The target was the DUF3263 domain-containing protein from Gordonia.

Target sequence: MARSATVGHADELIRFARAWAPFGGPGDEVFVTFGVGQAEFYQRVMSALATNSGGLPVCEAADLQRHCRRQLALLRAGARPSR

Starting minibinder sequence: SSEEEAKELAEKIKKLLEELGAKEIEIEFDPKAITVEAKLGELELVLAFLKDGDVALDVYEEGELIPNADEENEELQELAKKLREEVKDYLESQ

Folding the sequences together gives this model.
Amino acid sequence: MARSATVGHADELIRFARAWAPFGGPGDEVFVTFGVGQAEFYQRVMSALATNSGGLPVCEAADLQRHCRRQLALLRAGARPSR
Amino acid sequence: SSEEEAKELAEKIKKLLEELGAKEIEIEFDPKAITVEAKLGELELVLAFLKDGDVALDVYEEGELIPNADEENEELQELAKKLREEVKDYLESQ
């Protein structure tokens, strides 16, 4: 998926993260969709939220940020994501 | 029971964090992992403990991850070790 515009890509990252968050995260679908690993994906989502909340209410953006932080910490601890 | 064990563990985790002055402590229990979030002054801490893995401690300041902050802070390293000892038996029993 080629990206040259930052705003459109940021919105896409946020929507994808929101869609998968209730299920504990996207797992391998991240690589299929964005060509990156899960840790990089969550870092990109957090950066996108910090720059542009994607039109989310403040509380929803905060909840998604928290979700990303937890998932990133789990990945750093060496856990394999459960499907 | 497993519910009583989780409650006791949560209270121990909260007390250890509160002794350091942490606030807004949230703990999530999963069958193979425990995650802890807390605010310590201007810092936001995120800890993850895995059944078969080690521990991770992420430190955020003003929403941004501080690279290697855990490696440069012996107090936070000791916190992570203490918490790992408290969670070890619980995770292995799940």

Every structure and outcome here reflects a computer prediction, not a laboratory measurement.

With E26D+D58G, the predicted interface was likely far worse than that of the starting design, which remained the current lead. Binder Asp58, on strand 4, had rested against target Ala73 and formed a salt bridge with target Arg76; glycine, lacking a side chain, only grazed that arginine. Binder loop residue 26 had little contact to lose, so D58G seemed the likelier cause.

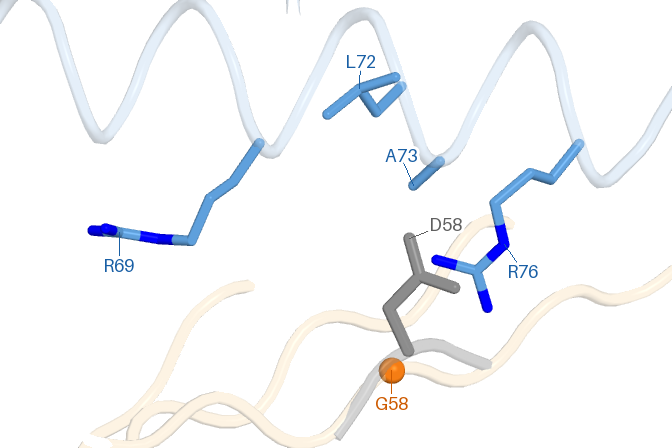
D58G near target Ala73 and Arg76, with the old side chain gray, the new one orange and target residues blue. Here and below, any dashes link polar atoms that lie close in one sampled model; a bond that most other predictions lack is treated as absent in the text.

In silico, E37D+D54S was expected to raise affinity, and it became the current lead. On binder strand 2, the shorter Asp37 traded salt bridges with target Arg66 and Arg70 for one with Arg69. Binder Ser54, on strand 4, touched the target only lightly, but target Arg80 gained a backbone hydrogen bond with binder Val55 and a salt bridge with binder Asp70. Either substitution could have been responsible.

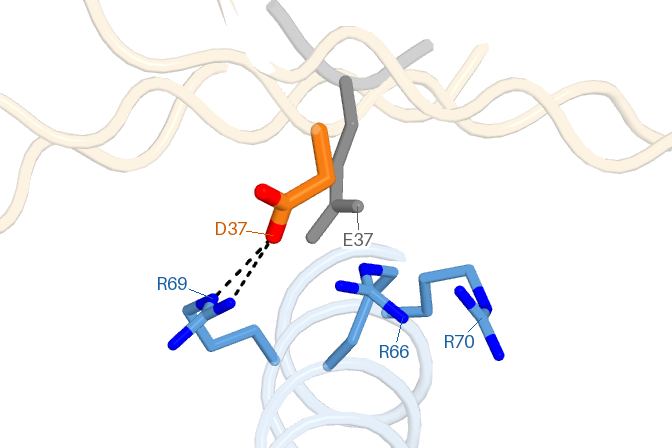
E37D beside target Arg66, Arg69 and Arg70.

After E28N+T35V, the binder was predicted to hold on about as tightly as the current lead, which stayed in place. Its Asn28, on strand 1, kept contact with target Arg70 but lost the salt bridge, while its Glu26 gained one, perhaps compensating. On strand 2, valine lay against target Arg70 and Leu74 just as the similarly shaped threonine had.

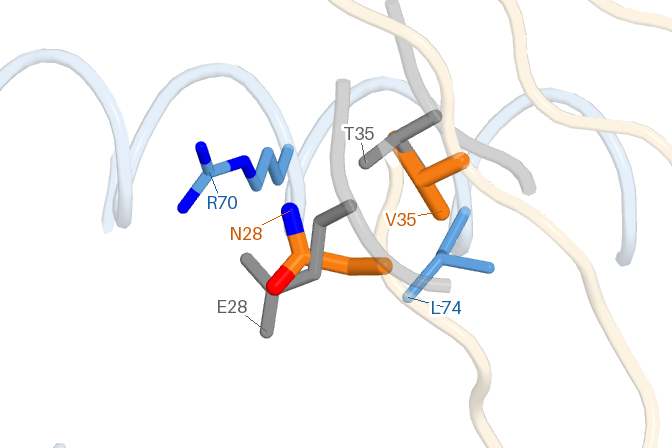
E28N+T35V beside target Arg70 and Leu74.

The modelled interface for G53E+D70E was likely on a par with the current lead's, and the pair was dropped. Binder position 53, on strand 4, made no lasting contact in either form. Lengthening the binder's loop residue Asp70 broke its salt bridge with target Arg80, suggesting that this bridge was dispensable.

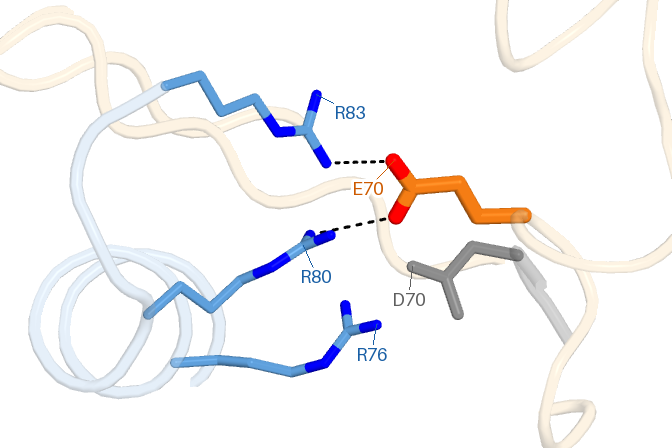
D70E near target Arg76 and Arg80.

V46E+L57F was computed to lower affinity and was not kept. Binder Glu46, on strand 3, gained a salt bridge with target Arg69, but the binder's strand 4 lost backbone hydrogen bonds from position 57 to target Arg76 and from Val55 to target Arg80. Those losses, or the cost of placing a charge against the target's nonpolar Ala73, may have outweighed the gain.

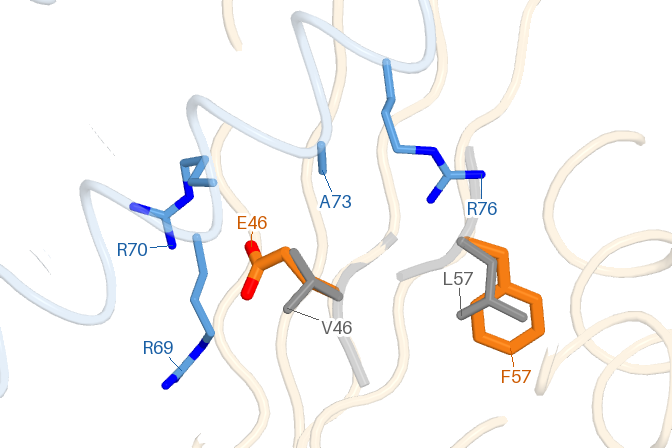
V46E+L57F with target Arg69, Ala73 and Arg76.

Following E28A+D52N, the predicted grip was about as tight as before, leaving the current lead unchanged. Binder Ala28 scarcely reached target Arg70, and binder loop position 52 only brushed target Ser82 either way. Removing the charge at binder position 28 was again tolerated, possibly helped by a new bridge from binder Glu26 to target Arg66.

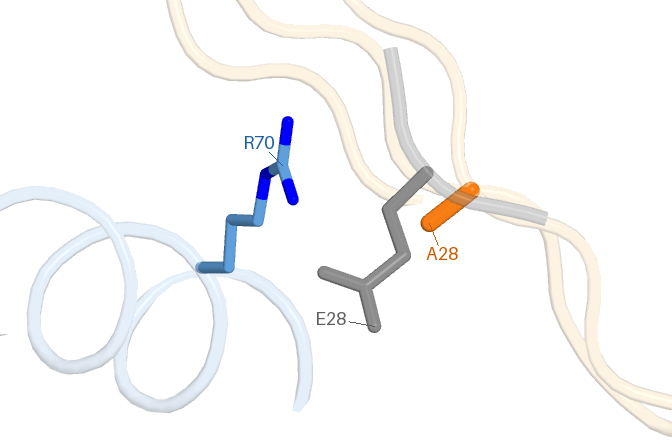
E28A beside target Arg70.

For Y60G+D70Y, the computed interface was likely far worse than the current lead's, and the step was discarded. The binder could not be placed reliably, so its new contacts were unknown. Its Tyr60, on strand 4, had lain against target Met46 and Arg69. Since the binder had already tolerated losing its Asp70 bridge, the missing ring was a plausible cause, though the added bulk at 70 could also have mattered.

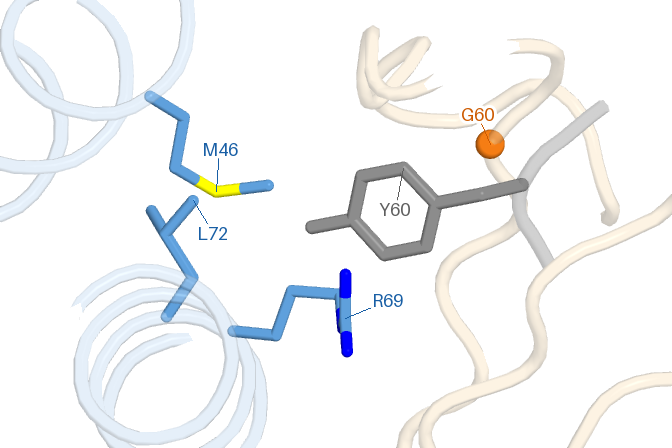
Y60G near target Met46, Arg69 and Leu72.

In silico, E44Q+A48Q was not expected to alter affinity appreciably, and neither strand 3 substitution was retained. Binder Gln44 still touched target Arg69, without the salt bridge. Binder Gln48 preserved alanine's contacts with target Ala73 and Leu74 and added hydrogen bonds to the target backbone at Arg70 and Leu74. With binder Val55 also losing its backbone bond, gains and losses may have cancelled.

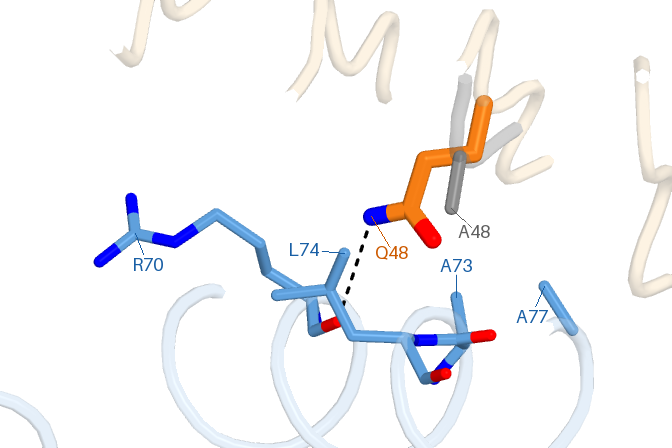
A48Q beside target Arg70, Ala73 and Leu74.

After V46W+A48Y, the binder was predicted to hold on far more loosely than the current lead, which was retained. No trustworthy arrangement of the complex emerged. The binder's small Val46 and Ala48 had sat against the target helix around Ala73, and two large rings together may have kept the strand from approaching it.

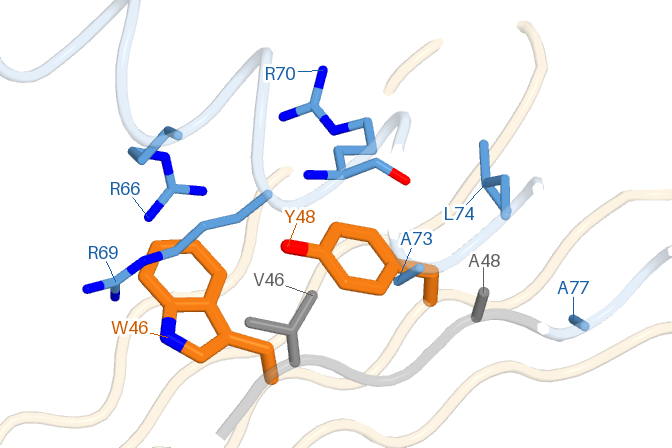
V46W+A48Y with target Arg69, Arg70, Ala73 and Leu74.

The predicted interface for A48I+R84Y was likely worse than the current lead's, so the pair was set aside. Binder Ile48 still met target Ala73 and Leu74, but binder Ala56 came away from target Arg76 and Ala77, as though the branched side chain acted as a wedge. On binder helix 2, Tyr84 removed a positive charge near target Arg83 but made no steady contact itself.

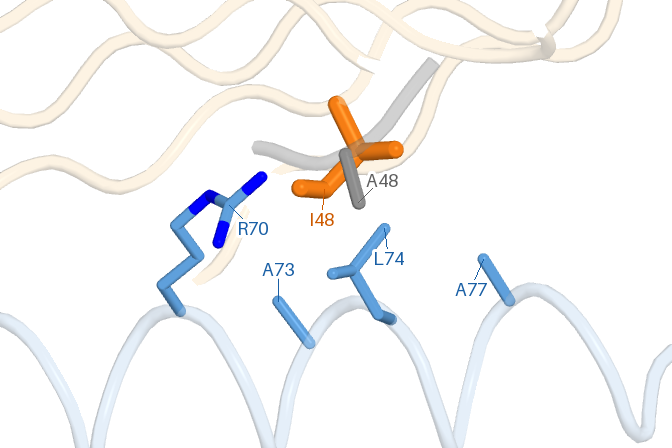
A48I near target Ala73, Leu74 and Ala77.

V46M+Y60L was expected to reduce affinity and was not carried forward. The binder's new methionine added contact with target Arg70, and its Leu60 still touched target Met46 and Arg69. However, binder Leu57 lost its backbone hydrogen bond to target Arg76. That loss, or giving up tyrosine's broad ring, might explain the decline.

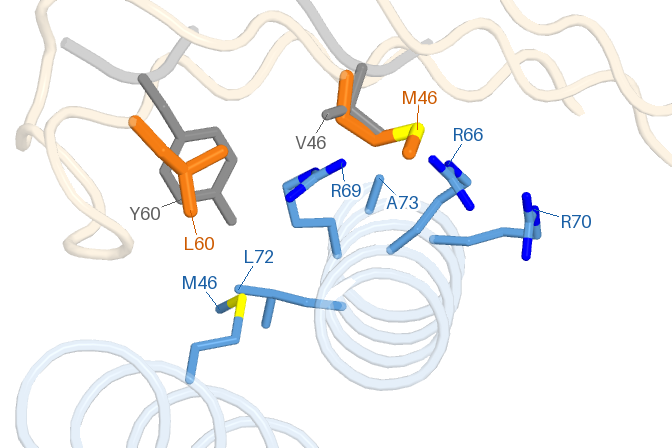
Binder substitutions V46M+Y60L with target Met46, Arg69 and Arg70.

With V46W+Y60Q, the modelled binder held on far more loosely than the current lead, and the step was dropped. Its position on the target was too uncertain to reveal new contacts. Tryptophan's double ring may have been too large where binder Val46 had met target Arg69 and Ala73, while glutamine at binder position 60 took away the ring that had covered target Met46 and Arg69. Either substitution could have done the damage.

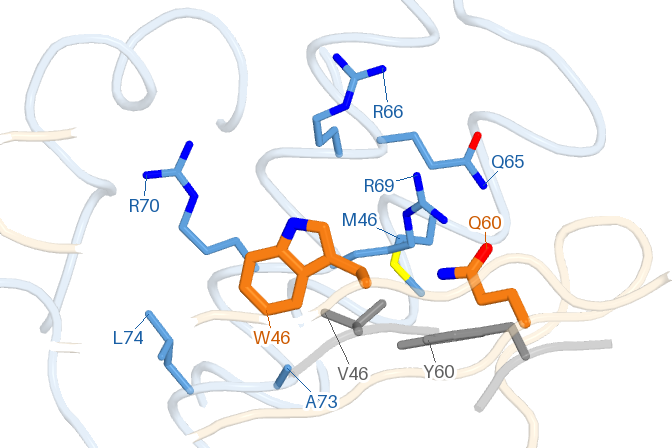
Binder substitutions V46W+Y60Q with target Met46, Arg69, Arg70 and Ala73.

For A33G+L57V, the computed interface was likely better than before, and this design became the current lead. Its Gly33, on strand 2, gave up a faint contact with target Leu74, while its Val57 kept the backbone bond to target Arg76. Binder Asp30 now met target Leu74, and binder Asp37 switched its bridge from target Arg69 to Arg70. Valine favors strands and may have steadied this one, but contacts at the substituted positions did not explain the gain.

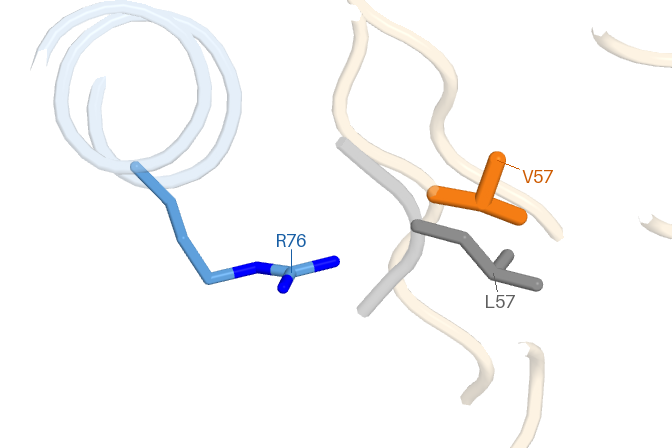
L57V beside target Arg76.

In silico, E26P+V46Y was expected to raise affinity above the current lead's, and both substitutions were adopted. Binder Tyr46 gave up valine's contact with target Ala73 and spread across target Arg66, Arg69 and Arg70; aromatic rings pair well with arginine's flat, charged end when there is room for them. Binder Pro26 only skimmed target Arg70. Elsewhere, binder Asp70 and Glu71 gained bridges to target Arg76 and Arg80, respectively. Tyrosine offered the clearer explanation, although it was never tested alone.

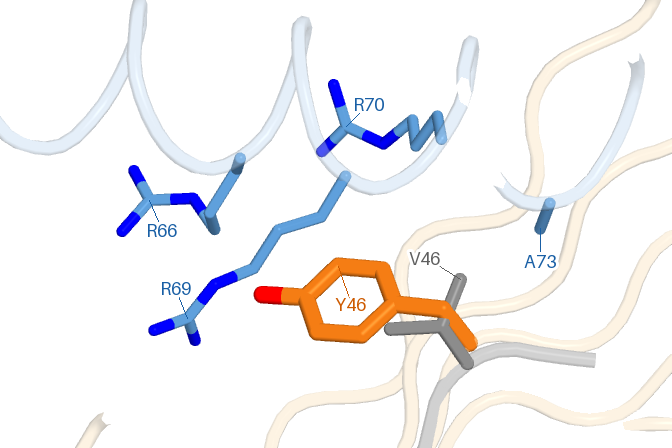
V46Y among target Arg66, Arg69 and Arg70.

After E28V+S54L, the predicted hold was looser, and the current lead stood. Binder Val28 maintained contact with target Arg70, while binder Leu54 made only glancing contacts with target Ala77, Arg80 and Pro81. The bridge from binder Glu71 to target Arg80 disappeared. This loss, or a hydrophobic leucine with little to bury itself against, may have been the cost.

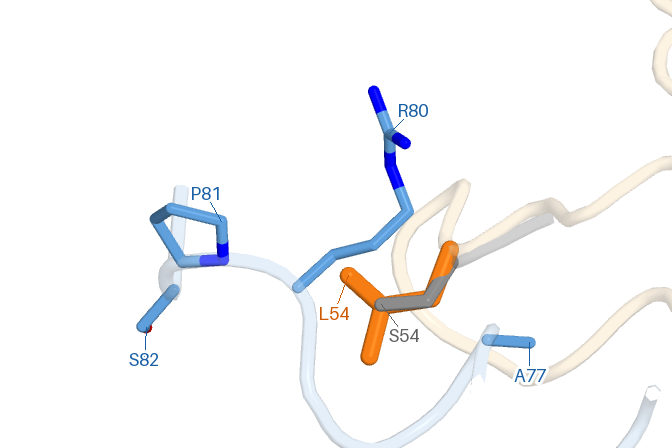
S54L near target Ala77, Arg80 and Pro81.

The modelled interface for S54D+A56Q was likely far worse than the current lead's, and the pair was rejected. The binder had no dependable placement. Its Ala56, on strand 4, had nestled against target Arg76 and Ala77, where glutamine probably lacked room. Binder Asp54 had been accommodated in the starting design, making it the weaker suspect.

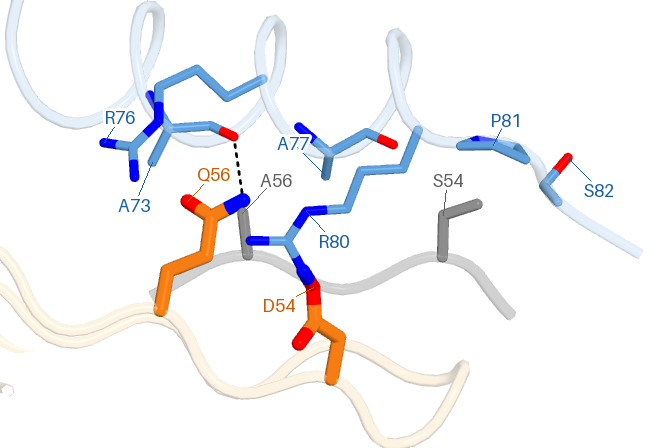
S54D+A56Q with target Arg76, Ala77 and Arg80.

The best design overall carried E26P+A33G+E37D+V46Y+D54S+L57V. Its interface was confidently predicted and ranked far above that of the start.

Final sequence: SSEEEAKELAEKIKKLLEELGAKEIPIEFDPKGITVDAKLGELELYLAFLKDGSVAVDVYEEGELIPNADEENEELQELAKKLREEVKDYLESQ

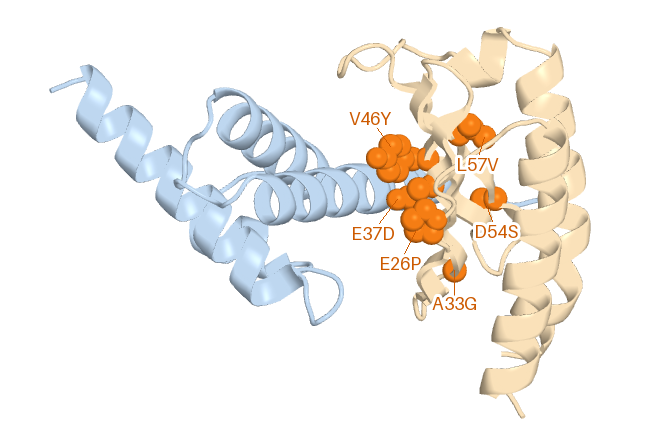
The final complex, with the target pale blue, the binder pale orange and side chains that differ from the start as orange spheres.

The predictions favored a binder that laid its strands along the target's arginine-rich helix. Binder Ala48, Leu50 and Ala56 covered the nonpolar patch of target Ala73, Leu74 and Ala77, with binder Thr35 alongside. Alanine appeared safest at 48 and 56, although glutamine was tolerated at 48. Tyrosine was favored at binder position 46, against target Arg66, Arg69 and Arg70, and at binder position 60, against target Met46 and Arg69.

Around this core, the predictions favored acidic side chains: binder Asp37, Glu44 and Asp58 paired with target Arg70, Arg69 and Arg76, respectively, and binder Asp70 and Glu71 with target Arg80. Several bridges seemed expendable, but Asp58 looked worth preserving, as did the backbone hydrogen bonds of binder Val55 and Val57. Because substitutions came in pairs, what to avoid remained an inference: glycine at binder position 58, losing the ring at 60, tryptophan, glutamate or methionine at 46, isoleucine or tyrosine at 48, and glutamine at 56.